A tyrosine on a β-strand, with the binder's CDR3 gathered around its ring, was the most distinctive residue of the site. It belonged to the target, a Phage-Barnase-EndoU-ColicinE5/D-RelE like nuclease 3 domain-containing protein, and the binder was a nanobody. All structures and binding outcomes described here were computed, not measured.

Target sequence: MLMRPKRIISHEFESIFNGNIILDYDIEQKLNNKHKVYKEDLLDVISDPYLIVMRATQKSPINTSRITSSGIVYEILCESESNRVMFVVGRLFKDGNLFIITAYWANNSLAAFYYQESEALRNE

Starting nanobody: EVQLAESGGGLVEPGGSLRLSCAASGRTSDIISMGWGRQAPGKQRELVATILGEELIYYVDSVKGRFTISRDNAKNTVYLQMNSLKPEDTAVYYCNAHTVDLDGDKQDSWGQGTQVTVSS

Predicted complex (target, then binder):
């Protein structure tokens, strides 16, 4: 078994992330229209203390197509205050800003992962 | 686009075992999770087991300890080993893949299904 990122790269992410989200206009329009995800939803989920954060793998098409020397792509599962699970893909830059690549409401399998893993975090 | 081909279903006695396989083809680099759902007659499809990434595994409570999901990433294939089968496991089992493309667009893909029947 090779060393790999797991849901618990939260220390790495938390040590860099400054709380600021970058949401470009074109991406925001796509999220609103296709995914029914709004900026307010993204701001809502960022306060979730039980974020499940995974470093995107080398084989992820998003990671391979958008890697720069200044940022790392993370895959994030989080719960909104309305108790809906969101899957967020973002690039974390060294200045702590998170550039949103995409976000969408999780399907049943991703939501199940969130609840399973967040329960583990709550019981630590 | 990702295509999914299931195999391994059949008729088995209670307490028996079956192993399901699902091979993914097409744009398999877009896959972030693979797994299995099932649908019994007259019921809605339910999640059974899924793998996110390489090692995060989920099982529905009704199959914990009896079913084991595994993945061969080199072959883009996921397996479901089903032991101690019960009549209530009778269903069509569907392979699922969740994908995200280069533009961040998501898709859920489902196979055609394979019938599992547990009956004496």
């Amino acid at each position: 078994m090779l060393m790999r990122p797991k849901r618990i790269i939260s220390h790495e992410f938390e040590s860099i992330f400054n709380g600021n989200i970058i949401l470009d206009y074109d991406i925001e329009q796509k999220l609103n229209n296709k995914h029914k995800v709004y900026k307010e939803d993204l701001l809502d989920v960022i306060s979730d203390p039980y974020l499940i954060v995974m470093r995107a793998t080398q084989k992820s098409p998003i990671n391979t197509s958008r890697i720069t020397s200044s940022g790392i792509v993370y895959e994030i599962l989080c719960e909104s205050e309305s108790n809906r699970v969101m899957f967020v893909v973002g690039r974390l830059f060294k200045d702590g800003n998170l550039f949103i690549i995409t976000a969408y409401w999780a399907n049943n399998s991703l939501a199940a992962f969130y609840y399973q893993e967040s329960e583990a975090l709550r019981n630590e | 686009e990702v295509q999914l081909a299931e195999s391994g279903g059949g008729l088995v006695e209670p307490g028996g075992s079956l192993r399901l396989s699902c091979a993914a083809s097409g744009r398999t680099s877009d896959i972030i999770s693979m797994g299995w759902g099932r649908q019994a007659p007259g019921k809605q499809r339910e999640l059974v087991a899924t793998i996110l990434g390489e090692e995060l595994i989920y099982y529905v409570d009704s199959v914990k300890g009896r079913f084991t999901i595994s993945r061969d990433n080199a072959k883009n294939t996921v397996y479901l080993q089903m032991n101690s089968l019960k009549p209530e496991d009778t269903a069509v089992y569907y392979c699922n893949a969740h994908t995200v493309d280069l533009d961040g667009d998501k898709q859920d893909s489902w196979g055609q299904g394979t019938q599992v029947t547990v009956s004496s």

Numbering is sequential along each chain and follows no antibody scheme. The tyrosine was target Y104. Substitutions were always made in the nanobody, and each round was compared with the parent, the best design up to that point.

Round 1 made D105→Y/K106→L in CDR3. D105 had formed salt bridges with target K30 and K34, and K106 had rested on target Y104. Predicted affinity fell sharply. The variant could not be placed reliably, but losing the charge that faced the lysines was a plausible cause.

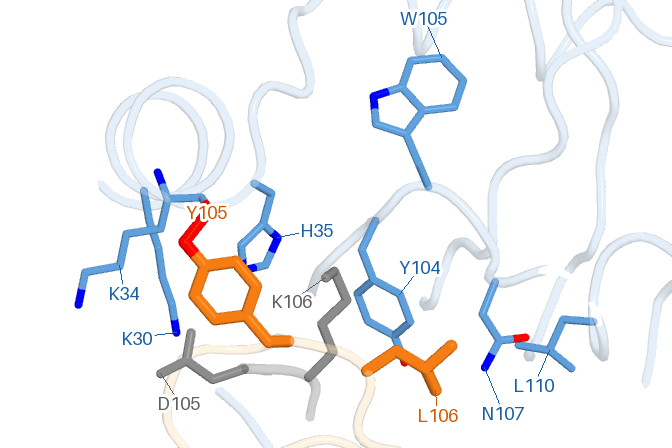
D105→Y/K106→L near target K30, K34 and Y104, with old side chains gray, new ones orange and target residues blue. Dashes in these pictures mark polar contacts in a single prediction; some don't hold up in repeat predictions, and the text doesn't count them.

In round 2, I51→A/Y58→R altered CDR2, where I51 grazed target F113 and Y58 lay against target A112, F113 and Q116. The modelled interaction became weaker, and its geometry was uncertain. Arginine may have covered this helix less well than an aromatic ring.

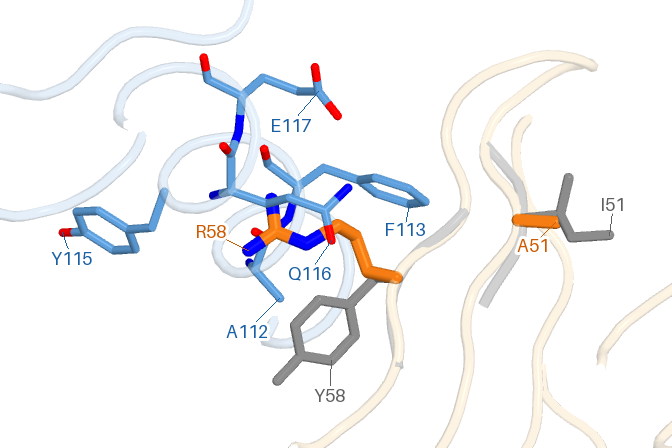
I51→A/Y58→R, laid onto the parent's pose, near target A112, F113 and Q116.

Round 3, L56→A/Y58→F, removed the same tyrosine's hydroxyl and shortened a leucine touching target M54 and F113. The pair was expected to reduce affinity. No dependable structure emerged, so either change could have been responsible.

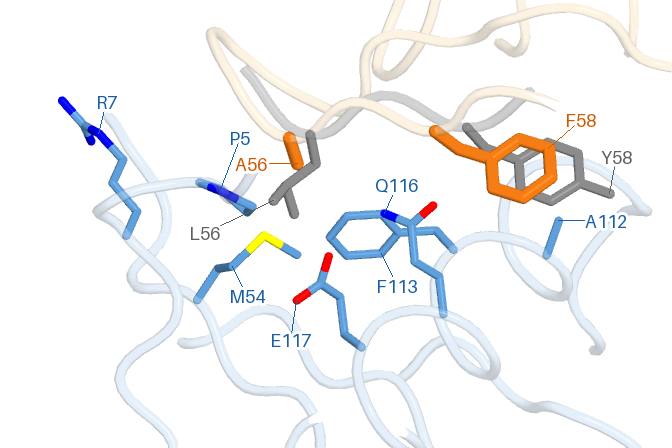
L56→A/Y58→F near target M54, F113 and Q116.

V100→N/D108→S followed in round 4. V100 had contacted target I62 and Y104, while D108 hydrogen-bonded to target N107. Predicted affinity fell, with the binding mode unresolved. A polar amide perhaps suited those hydrophobic neighbours poorly.

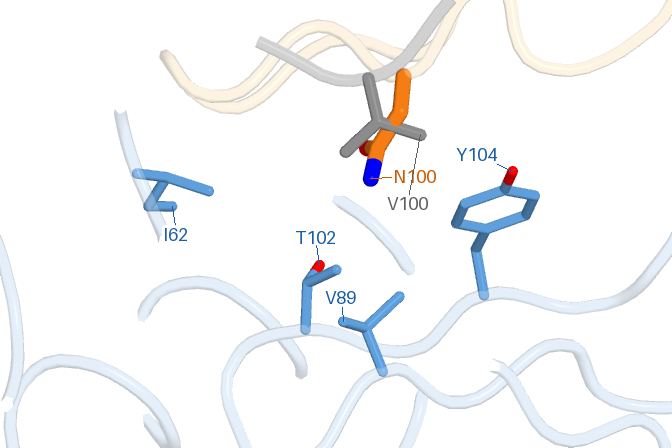
V100→N near target I62 and Y104.

Round 5 tested I32→R/D108→N, replacing a CDR1 residue that leaned on target F87 and, again, the partner of target N107. The modelled interaction weakened and gave no trustworthy contacts. Burying a charge beside the phenylalanine may have been costly.

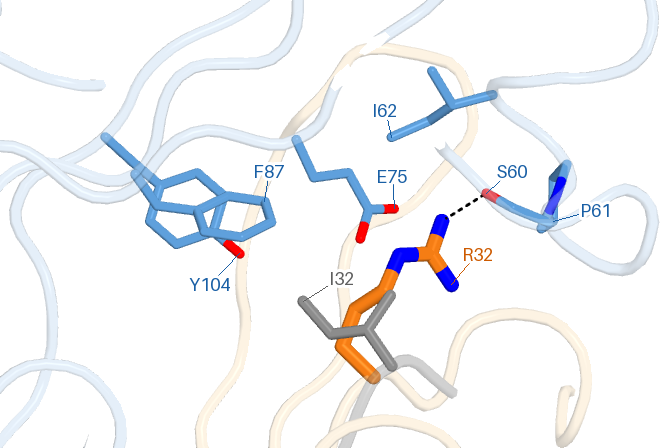
I32→R near target E75, F87 and Y104.

Round 6 introduced I57→S/G104→R at residues whose backbones hydrogen-bonded to target Q116 and T102, respectively. This was expected to reduce affinity. The pose was unclear, although the glycine's position might have had little room for a side chain.

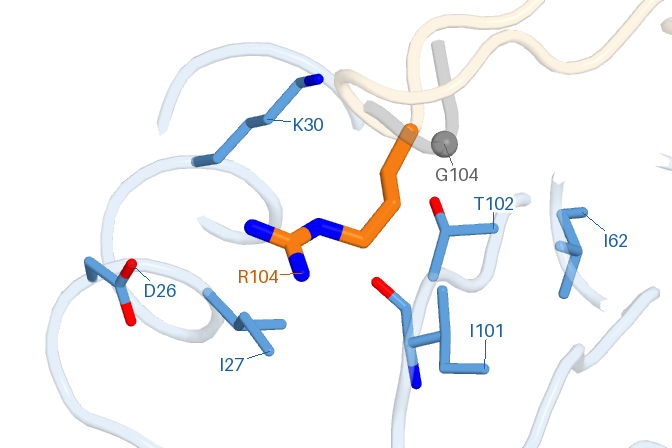
G104→R near target K30, I101 and T102.

In round 7, L56→V/G104→T put β-branched residues in place of the leucine on target M54 and F113 and the glycine beside target T102. Predicted affinity dropped steeply. With no settled pose, lost hydrophobic reach and a strained CDR3 both remained possible explanations.

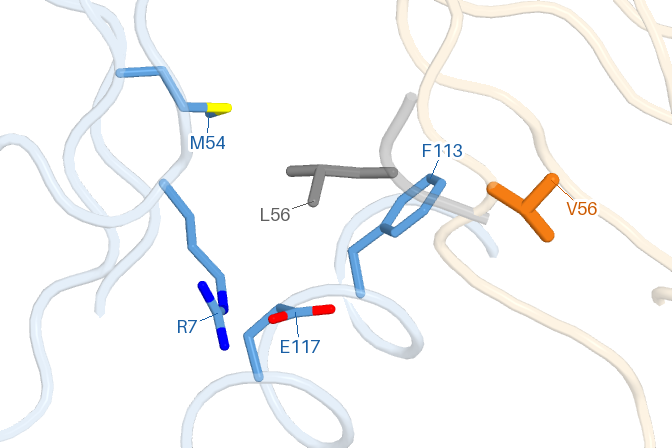
L56→V, laid onto the parent's pose, near target M54 and F113.

Round 8, L56→M/D105→Q, made that leucine's position more flexible and neutralized the aspartate paired with target K30 and K34. The modelled interaction grew weaker. Its structure was doubtful, but as in round 1, the loss of the salt bridges could have contributed.

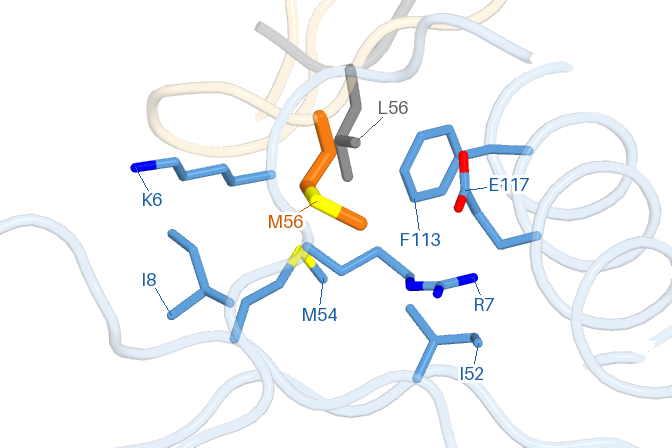
L56→M near target I8, M54 and F113.

Round 9 combined E55→R/G104→P. E55 had only brushed target K6, and G104 supplied the backbone bond to target T102. The pair was expected to reduce affinity greatly, and no reliable complex was obtained. Proline may have distorted the loop, while arginine could have been repelled by the target's basic N-terminal segment.

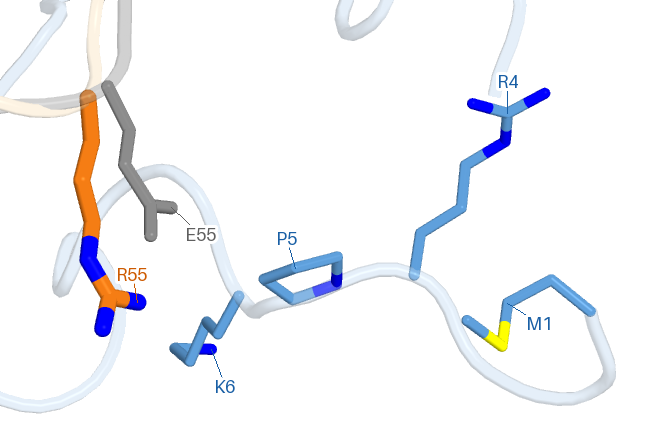
E55→R near target R4, P5 and K6.

Round 10 made S29→F/I32→V in CDR1, where S29 skimmed target K59, S60 and P61 and I32 met target F87. Predicted affinity rose markedly, and the variant became the parent. In a shifted pose, F29 lay against target S65, V73 and I101, while V32 kept the contact with F87. The backbones of binder T28 and F29 paired with the target loop at I62, T64 and S65, although binder L47 and T50 left target S109. The ring probably anchored CDR1 on a hydrophobic patch beyond the serine's reach, but neither substitution was tested alone.

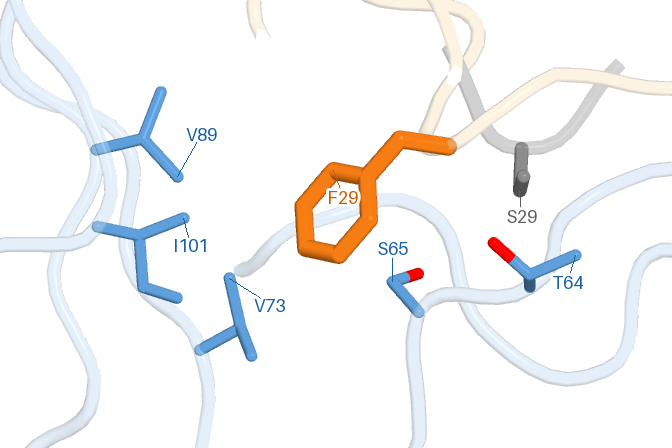
S29→F, with the old binder laid onto the new pose, near target S65, V73 and I101.

Round 11 applied L52→V/V100→N to this parent, in which L52 touched target M54, L110 and F113 and V100 touched target Y104. The modelled interaction became much weaker. V52 kept the same partners and N100 hydrogen-bonded to Y104, but the pose moved and binder T28 and F29 lost backbone bonds to target I62 and T64. That loss may have outweighed the new bond.

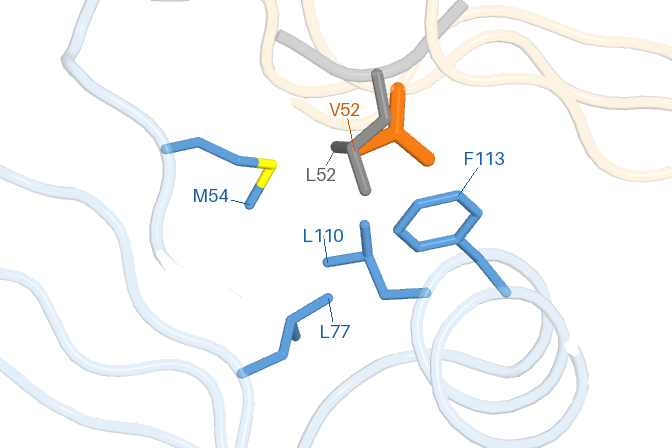
L52→V near target M54, L110 and F113.

In round 12, L52→P/D103→F changed the same leucine and a residue whose backbone bonded to target K30. Predicted affinity fell a long way, leaving the binder's position uncertain. Proline may have bent CDR2, and an acidic group near the target's lysines was also lost.

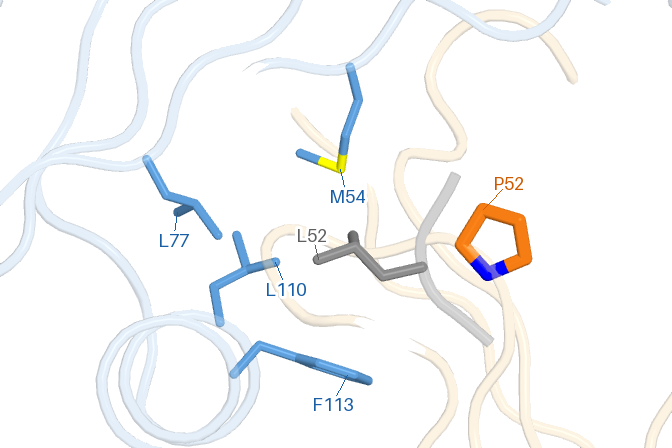
L52→P, laid onto the parent's pose, near target M54, L110 and F113.

Round 13 tried D30→N/I57→R. Binder D30 had sat against target A56 and T57, hydrogen-bonding to the T57 backbone and to N63 despite the like charge of nearby E75. Binder I57 had bonded to target Q116 through its backbone. The substitutions were expected to reduce affinity substantially. R57 kept that bond, but N30 exchanged its loop contacts for a hydrogen bond to target E75, and CDR1 lost backbone pairing as the pose shifted. Holding the loop seemed to matter more than relieving the repulsion.

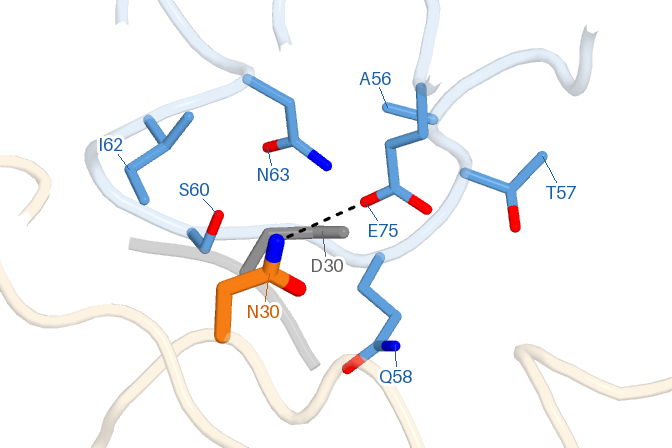
D30→N near target T57, N63 and E75.

Round 14 brought S33→T/E55→V. S33 had no persistent partner, and E55 lay against target I9. The modelled interaction became stronger, and both substitutions were carried forward. T33 lightly touched target L110 and F113, whereas V55 made no lasting contact. Binder D108 gained a hydrogen bond to target N107, and binder L52 lost touch with L110. These small differences did not clearly explain the gain.

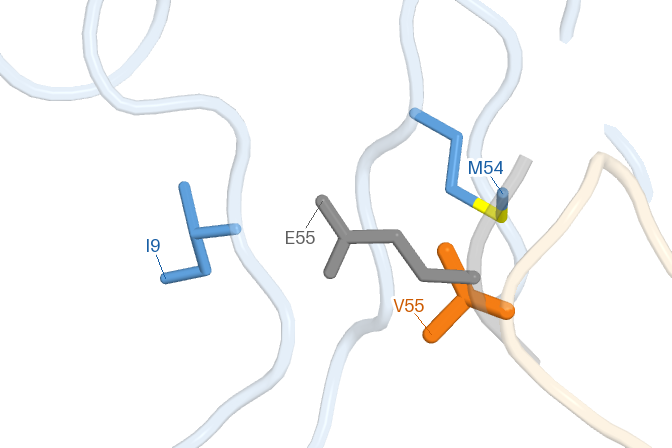
E55→V near target I9 and M54.

In round 15, L52→F/H98→L enlarged the leucine on target M54 and F113 and replaced a histidine that hydrogen-bonded to target Y104 and N107 and touched L110. Predicted affinity fell heavily. F52 additionally reached target L77, F87 and L110, but L98 retained only L110. The extra hydrophobic contact apparently could not replace the histidine's bonds, though the ring may also have crowded the interface.

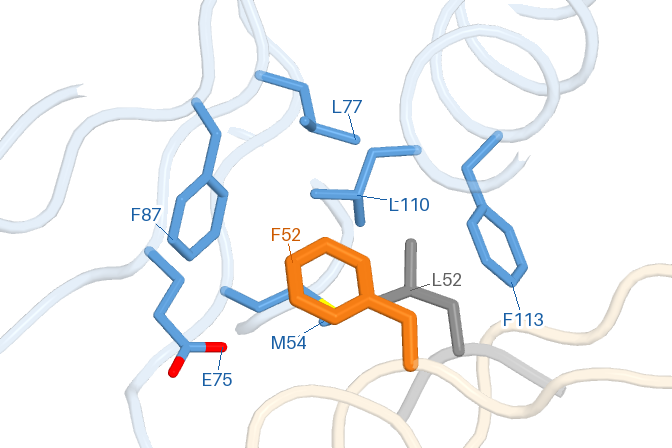
L52→F near target M54, L77, F87 and F113.

Round 16 made D30→I/K106→F. D30 had hydrogen-bonded to target T57, and K106 had lain along target Y104 while bonding to the W105 backbone. A large reduction in affinity was expected. I30 touched target A56 and V89, and F106 stayed on Y104, but neither side chain could supply the former hydrogen bonds, which probably accounted for the decline.

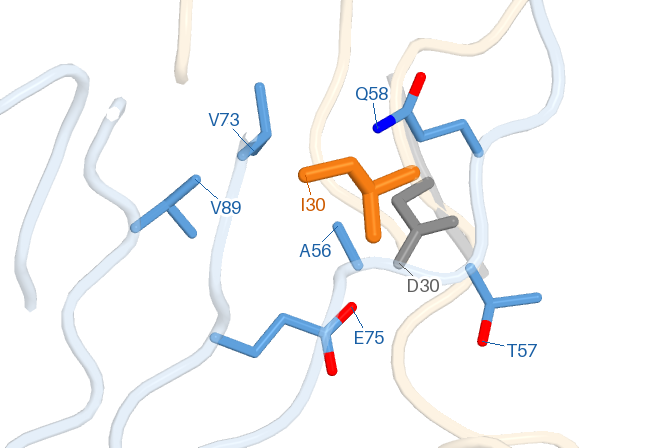
D30→I near target A56, T57 and V89.

Round 17 tested I51→E/L56→F, with I51 just reaching target F113 and L56 now contacting target I8, F113 and E117. The modelled interaction weakened. E51 remained peripheral, while F56 traded target I8 for I52 and M54, and binder F29 slipped off target V73. The contacts offered no clear cause, although a charge at position 51 might have unsettled CDR2.

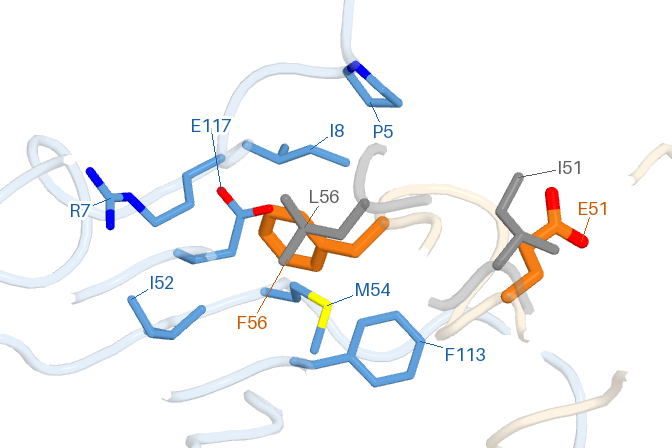
I51→E/L56→F near target I8, I52, M54 and F113.

The best design was therefore that of round 14, carrying S29→F/I32→V/S33→T/E55→V. Its predicted affinity was far above that of the starting nanobody, and its interface was modelled with confidence.

Final nanobody: EVQLAESGGGLVEPGGSLRLSCAASGRTFDIVTMGWGRQAPGKQRELVATILGEVLIYYVDSVKGRFTISRDNAKNTVYLQMNSLKPEDTAVYYCNAHTVDLDGDKQDSWGQGTQVTVSS

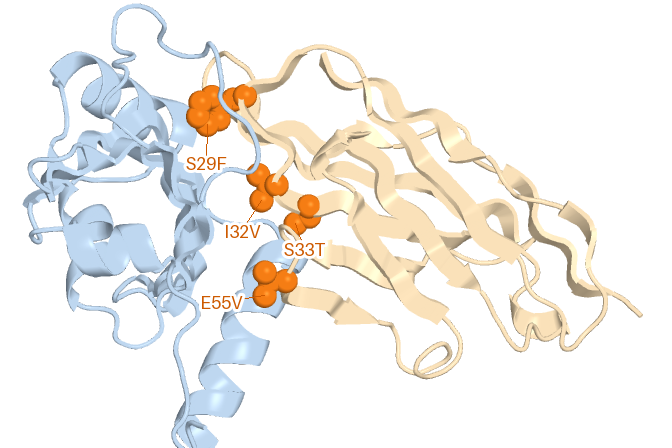
The final complex, with the target pale blue, the binder pale orange and side chains differing from the start shown as orange spheres.

Since substitutions came in pairs, the preferences of individual positions were inferences. In CDR1, the predictions favored an aromatic residue at 29, finally seated on target I62, V73 and V89, a hydrogen-bonding aspartate at 30 beside target T57, and a small hydrophobic residue at 32 on target F87. In CDR2, they favored leucines at 52 and 56 and tyrosine at 58 around target F113, with threonine at 33 nearby and valine tolerated at 55. In CDR3, they favored H98, V100 and K106 around target Y104, glycine at 104 beside target T102, and aspartates at 105 and 108 facing target K30, K34 and N107. The changes to avoid, by these predictions, were replacing hydrogen-bonding or salt-bridging side chains with hydrophobic ones, putting polar groups at hydrophobic contacts, resizing the CDR2 leucines, and introducing proline at 52 or a side chain at 104.